Sequence edits to a minibinder against an EVE domain-containing protein

The target was an EVE domain-containing protein from Thermococcus.

Target sequence: MGSLAKYWIETSGPPTIDYIGKILVSPADKGYWKNMEKVSKGDIVYHYITSKGPEPVRRSFIGKSTVKEPAVQYDLDGMLDYVQSIIGENWDSRWEEFAKNRWGDYETFYIVELENFQRFSPPIPLKILKGVFRPTPMYLRSAPMKLVTMLEKGI

Starting binder sequence: SIDDLSKEEKDELLTIVMNLIEKISNKSDEAGEYPDESLKILKFLVRLAAALGGSDLSIKEYAEEFFNFDD

Backbone model:
């Protein structure tokens, strides 16, 4: 049959919510971003929105995506051009300030292309996932299989 | 002290800390329980990650998410 898909959690908040389900983006310069290199085509990514997100999506999983293309590296300008092409009209001075502050100190970046974003209706709140998931301070982490089972039932 | 570490030393330590957080968290999430000792270690590691992350605001924001879990 095919290779086994891996399952991941992406943690996001404003303004990067604007590209949820379309791409994963991180710096590539440091070892603590190396999970981006472990992503393979066909892997599943569940999208968790932090407490900084707006209602009704804050502290919730909002959907899942399939990895279309594994990580490709870009320089700063190439990454910014890609992100701007994805978020289109949402690109404004707030985004430019965010990009400079978050990414300006890094030289290389991973971008993972996603496809087939499937929104959960309604979002699946953290409060019903206690016991199988606790948020951690990492952008991309392996998803526990008990969590995956619960999220798939909520689709 | 963390203030005495070079940028390179902080980045290397942060990588180790983040890997440990992932390992412990995944083991606990799969088990369906967080023993008190594991949670104590995780709280220390997450606080350390936030301190080592410097200007990376996502690490501090996500550390807050960890600590606000019971809210």
């Amino acid at each position: 049959m095919g290779s086994l898909a891996k399952y991941w959690i992406e943690t996001s908040g404003p303004p990067t919510i604007d590209y949820i389900g379309k791409i994963l983006v991180s710096p590539a310069d440091k070892g603590y971003w190396k999970n981006m290199e472990k992503v393979s085509k066909g892997d599943i990514v569940y999208h968790y929105i932090t407490s900084k997100g707006p209602e009704p999506v804050r502290r919730s999983f909002i959907g899942k995506s399939t990895v279309k293309e594994p990580a490709v590296q870009y320089d700063l300008d190439g990454m910014l051009d890609y992100v701007q092409s994805i978020i289109g009209e949402n690109w404004d001075s707030r985004w430019e300030e965010f990009a400079k502050n978050r990414w300006g100190d890094y030289e290389t970046f991973y971008i993972v292309e996603l496809e087939n974003f499937q929104r959960f209706s309604p979002p699946i709140p953290l409060k019903i996932l206690k016991g199988v998931f606790r948020p951690t301070p990492m952008y991309l982490r392996s998803a526990p299989m008990k969590l995956v089972t619960m999220l798939e039932k909520g689709i | 002290s963390i203030d005495d570490l070079s940028k390179e030393e902080k980045d290397e330590l942060l990588t180790i800390v983040m890997n440990l957080i992932e390992k412990i968290s995944n083991k606990s999430d799969e088990a369906g329980e967080y023993p008190d000792e594991s949670l104590k270690i995780l709280k220390f590691l997450v606080r350390l990650a936030a301190a080592l992350g410097g200007s990376d605001l996502s690490i501090k924001e996500y550390a807050e998410e960890f600590f606000n879990f019971d809210d």

All structures and outcomes described here were computed, and none was measured experimentally.

Design 1. Once S58Q, E61L and A63L were made in helix 3, the binder was predicted to grip the target more loosely than the parent sequence, here the starting binder. Q58 gained packing against target W33 and a hydrogen bond to target R102, but L61 gave up the contact with target K52, and L63 only grazed target P137. The leucines probably added hydrophobic surface with little to bury it against.

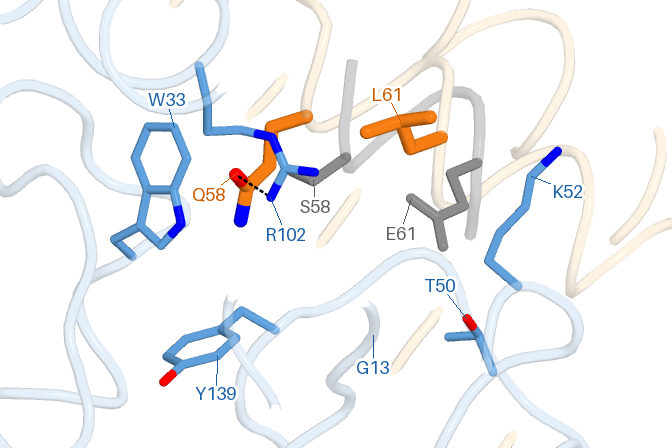
S58Q and E61L near target W33, K52 and R102, with old side chains gray, new ones orange and target residues blue. The close-ups each come from a single predicted structure, whose polar contacts are dashed; some don't hold up in repeat predictions, and the text doesn't count them.

Design 2. The predicted binding call for I21W, E22M and E65D was a large loss. In helix 1, W21 lost contact with target M138, and M22 could not reproduce the glutamate's hydrogen bonds to target N35 and the S142 backbone. In helix 3, D65 kept its polar bonds to target Y48, S51 and R59, making the helix 1 edits the likelier cause.

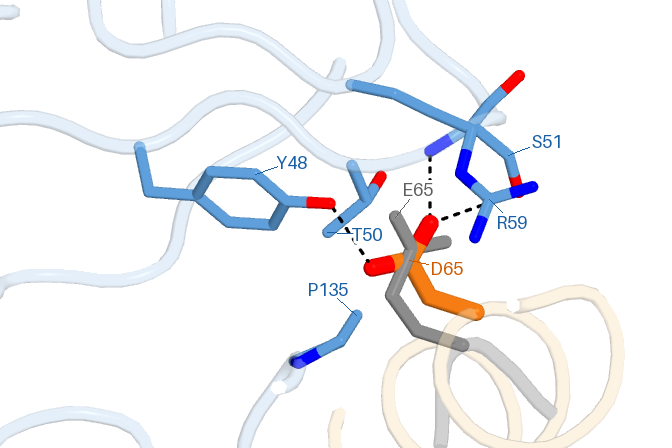
E65D beside target Y48, S51 and R59.

Design 3. For D11E, E22S and L39F, the modelled consequence for complex formation was a loss. E11 in helix 1 preserved the salt bridge to target K30, and F39 in helix 2 came to rest against target R134. S22 still touched target M138 but no longer bonded to target N35 or S142, presumably because serine was too short.

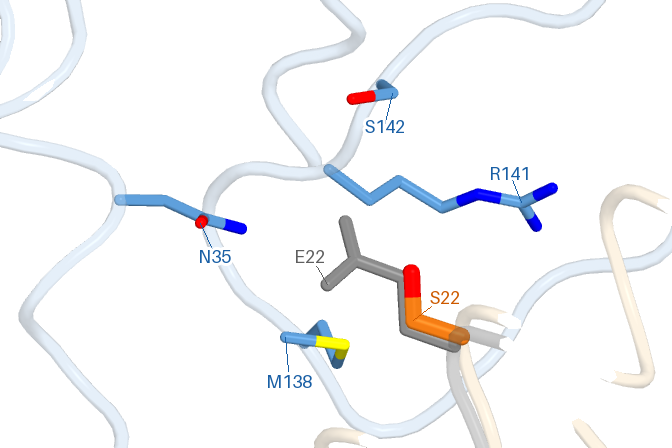
E22S beside target N35, M138 and S142.

Design 4. Computationally, the binder carrying D29L, E30Q and D56Y bound unfavorably compared with the parent sequence. At the end of helix 1, L29 lost polar bonds to target R134 and R141, and Q30 lost its packing on target P144 and M145 and its hydrogen bond to the latter's backbone. Loop residue Y56 touched target Y106 without bonding to it. Any of these losses could have contributed.

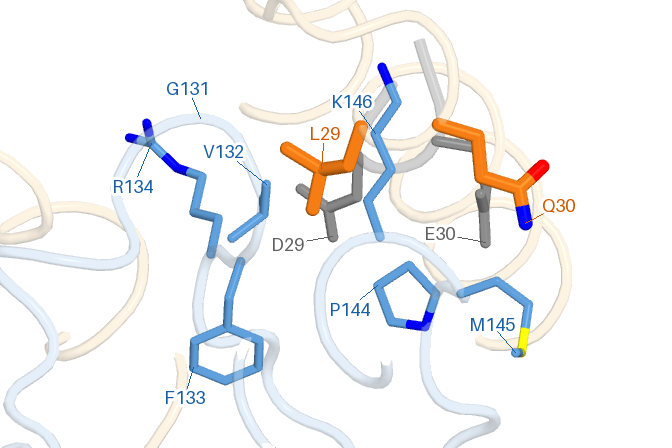
D29L and E30Q beside target V132, P144 and M145.

Design 5. With I21M, E61I and E64Y in place, the binder was expected to hold the target more loosely than the parent sequence. M21 retained target P137 but lost T136 and M138, suggesting that branched isoleucine fitted this surface better. In helix 3, I61 relinquished target K52, and Y64 scarcely reached the target.

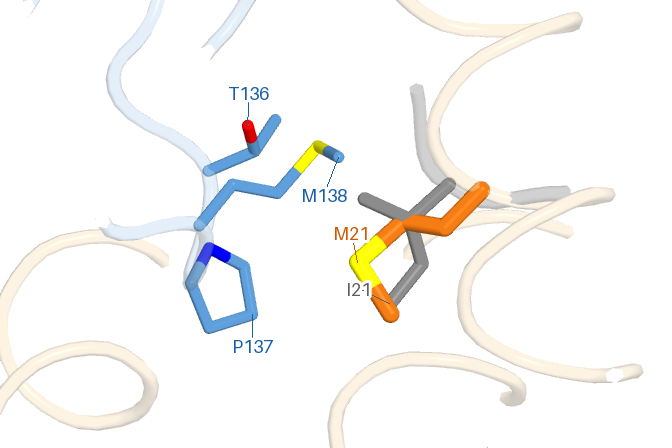
I21M against target T136, P137 and M138.

Design 6. The computed call for E22D, D56E and E61L was a loss of binding. E56 maintained the hydrogen bond to target Y106 but left target W33, while L61 made only glancing contact. D22 lost its bonds to target N35 and S142 despite keeping the negative charge, which suggested that this position also needed glutamate's reach.

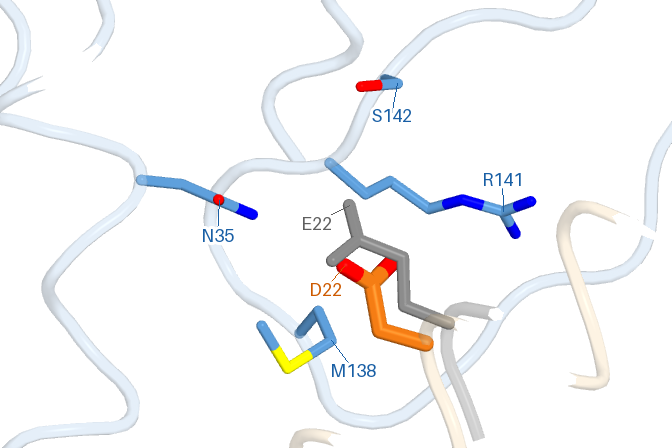
E22D with target N35, R141 and S142.

Design 7. The expected effect of N26T, G32T and D56I on complex formation was a loss. T26 in helix 1 still bonded to target R141, and loop residue T32 found no lasting partner. I56 exchanged target W33 and Y106 for target Y32. Binder D29 and E30 also lost contacts, possibly because replacing the flexible glycine disturbed the adjoining helix end.

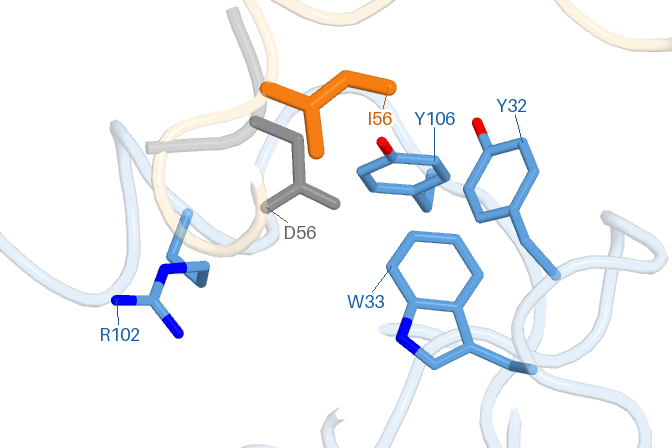
D56I among target Y32, W33 and Y106.

Design 8. Computationally, the binder carrying M18Q, D29A and D71N bound favorably compared with the parent sequence. Q18 in helix 1 traded some packing for a hydrogen bond to the target P137 backbone, and the backbone of terminal N71 bonded to target R59. A29 gave up the salt bridge to target R141 but stayed against target V132 and P144. Its small size may have let the helix settle, since binder N26 and E33 gained hydrogen bonds to target S142 and G131, respectively. No edit was tested alone, and all three entered the parent sequence.

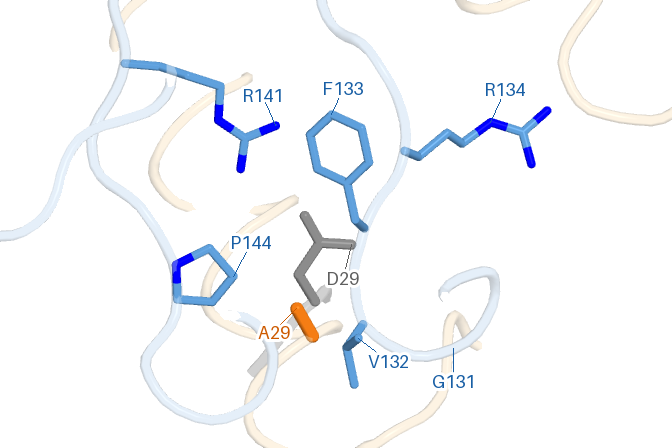
D29A beside target V132, R141 and P144.

Design 9. Once I21Y, Y62L and F69I were made, the predicted grip was far looser than that of the new parent sequence. Y21 bonded to the target P135 backbone but left target P137 and M138. L62 in helix 3 retained only target P137, and I69 in the terminal loop lost target R59, K130 and P135. The smaller aliphatic side chains probably covered less surface than the rings they replaced.

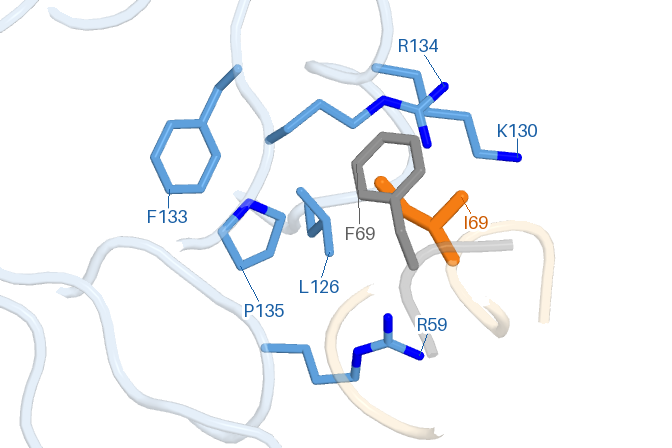
F69I among target R59, L126, R134 and P135.

Design 10. The modelled binding call for E30D, A63G and E65A was a large loss. D30 kept its hydrogen bonds but no longer packed against target M145. A65 lost target T50 and the hydrogen bonds to target S51, which a methyl group cannot form. G63 had no persistent contact and may have destabilized helix 3.

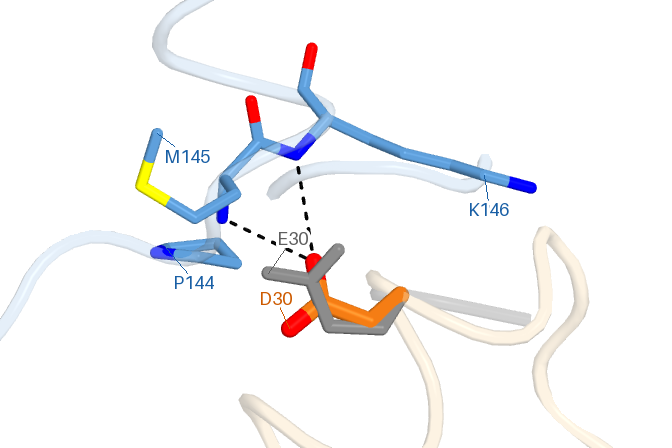
E30D beside target P144, M145 and K146.

Design 11. For D56N and S58M, the predicted consequence for complex formation was a gain. N56 preserved the hydrogen bond to target Y106 without the charge. Where serine had only brushed target R102, M58 lay against target W33, R102 and Y139. Flexible, nonpolar methionine plausibly suited these rings and the arginine's aliphatic stem, although its effect was not isolated. Both edits were carried forward.

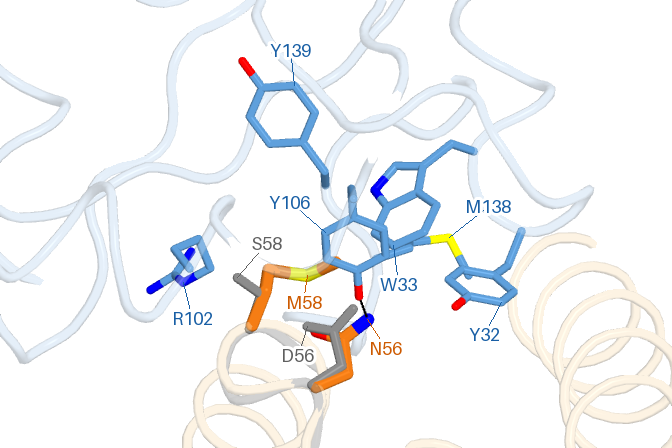
S58M and D56N among target W33, R102, Y106 and Y139.

Design 12. In the computation, the binder carrying D11M, L14W and Y62L bound less favorably than the parent sequence. W14 in helix 1 added a hydrogen bond to the target G31 backbone, but uncharged M11 forfeited the salt bridge to target K30. L62 lost target T50 and the bond to the target T11 backbone, so the lost interactions apparently outweighed the new ones.

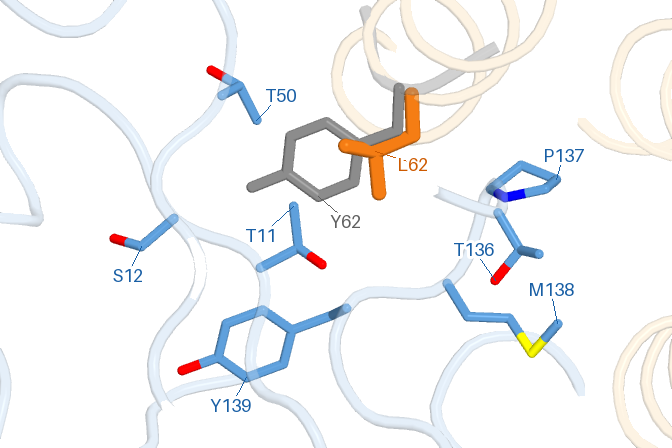
Y62L beside target T11, T50 and P137.

Design 13. With L14I, Y62L and E65A, the binder was expected to grip far more loosely than the parent sequence. The complex could not be modelled reliably, so no contacts explained the result. Removing the helix 3 groups that had bonded to target T11, Y48 and S51 was one possible cause.

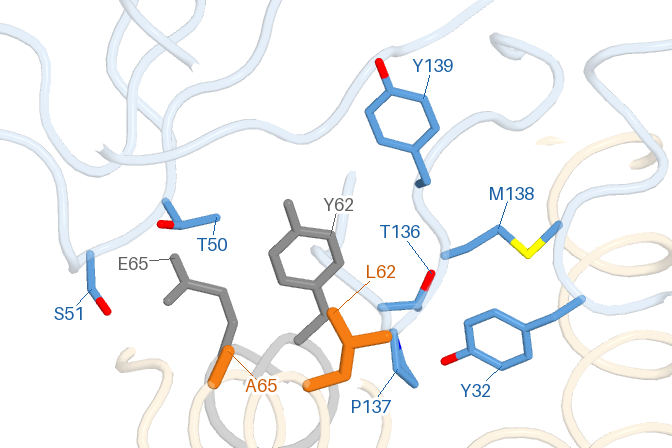
Y62L and E65A with target T50, S51 and P137.

Design 14. The predicted call for E22Q, N56K and E61D was a loss of binding. Q22 still bonded to target N35 and the S142 backbone, but lost target R141 and the bond to the S142 side chain. K56 lost the bond to target Y106, while D61 kept a salt bridge to target R102 but left K52. A neutral amide may have only partly replaced the carboxylate at position 22.

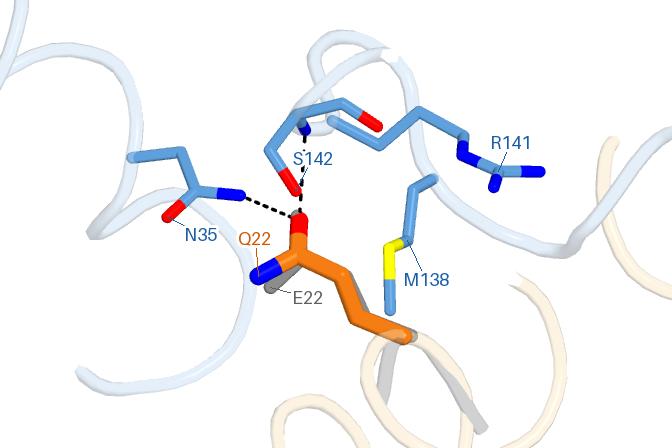
E22Q near target N35, R141 and S142.

Design 15. The computed effect of T15S, E22I and E30Q on complex formation was a large loss. The binder shifted on the target, with neither S15 nor Q30 holding a stable contact. Nonpolar I22 lay against target K34 and M138 without hydrogen bonds. Helix 1 had probably lost anchors along much of its length.

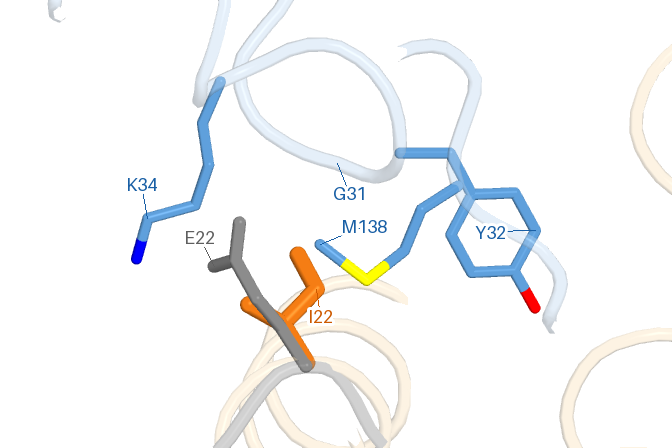
E22I near target K34 and M138, with the old binder superimposed on the new pose.

Design 16. Computationally, the binder carrying E22L, A29H and Y34F bound much less favorably than the parent sequence. L22 lost the bonds to target N35 and S142, and loop residue F34, lacking a hydroxyl, lost the bond to the target R134 backbone. H29 bonded to the target V132 backbone, but its bulk may have displaced binder N26, which separated from target S142 and P144.

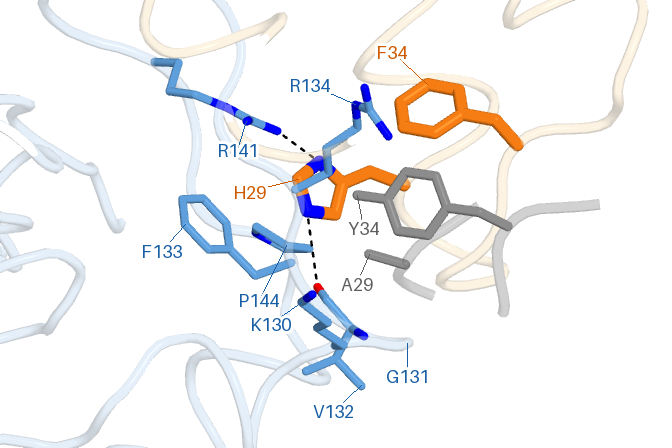
A29H and Y34F beside target V132, F133, R134 and P144.

Design 17. Once P35E, K43Y and Y62H were made, the binder was predicted to grip more tightly than the parent sequence. H62 gave up the bond to target T11, bonded instead to target Y32 and stayed against target P137, while binder L14 and Q18 gained contact with target G31. Neither E35 in the loop nor Y43 in helix 2 consistently touched the target, but indirect effects remained possible, so histidine could not be credited alone. All three edits were kept.

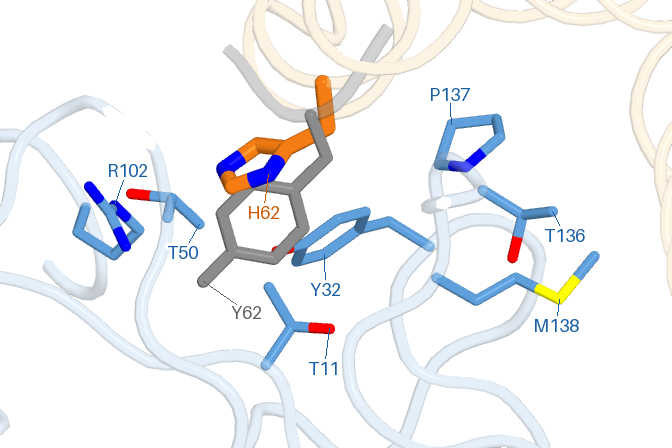
Y62H among target T11, Y32 and P137.

Design 17 was the best overall, with predicted binding far better than that of the starting binder and a confidently modelled interface. It carried M18Q, D29A, P35E, K43Y, D56N, S58M, Y62H and D71N.

Final binder sequence: SIDDLSKEEKDELLTIVQNLIEKISNKSAEAGEYEDESLKILYFLVRLAAALGGSNLMIKEHAEEFFNFDN

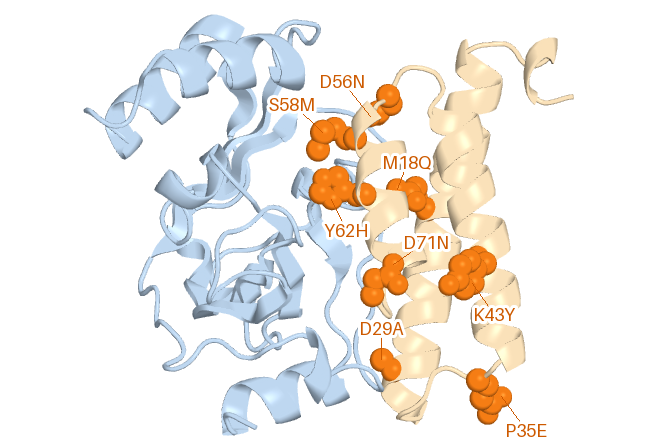
The final complex, with the target pale blue, the binder pale orange and side chains that differ from the start as orange spheres.

Because edits were always combined, the preferences of individual positions remained inferences. Along binder helix 1, the predictions favored hydrogen-bonding side chains able to reach the target backbone: Q18 at target G31 and P137, E22 and N26 at target S142, and E30 at target M145 and K146. Between these, they favored branched, nonpolar I21 against target T136 and M138, and small A29 against target V132 and P144.

In binder helix 3, they favored flexible, hydrophobic M58 at target W33 and R102, a polar aromatic ring at position 62 beside target P137, and E65 bonded to target S51. The rings of binder Y34, F66 and F69 supplied packing around target R134. The predictions disfavored every design that replaced binder E22, E30 or E65, even conservatively, as well as those with leucine at 62, leucine or histidine at 29, aromatic residues or methionine at 21, or aliphatic residues at 61.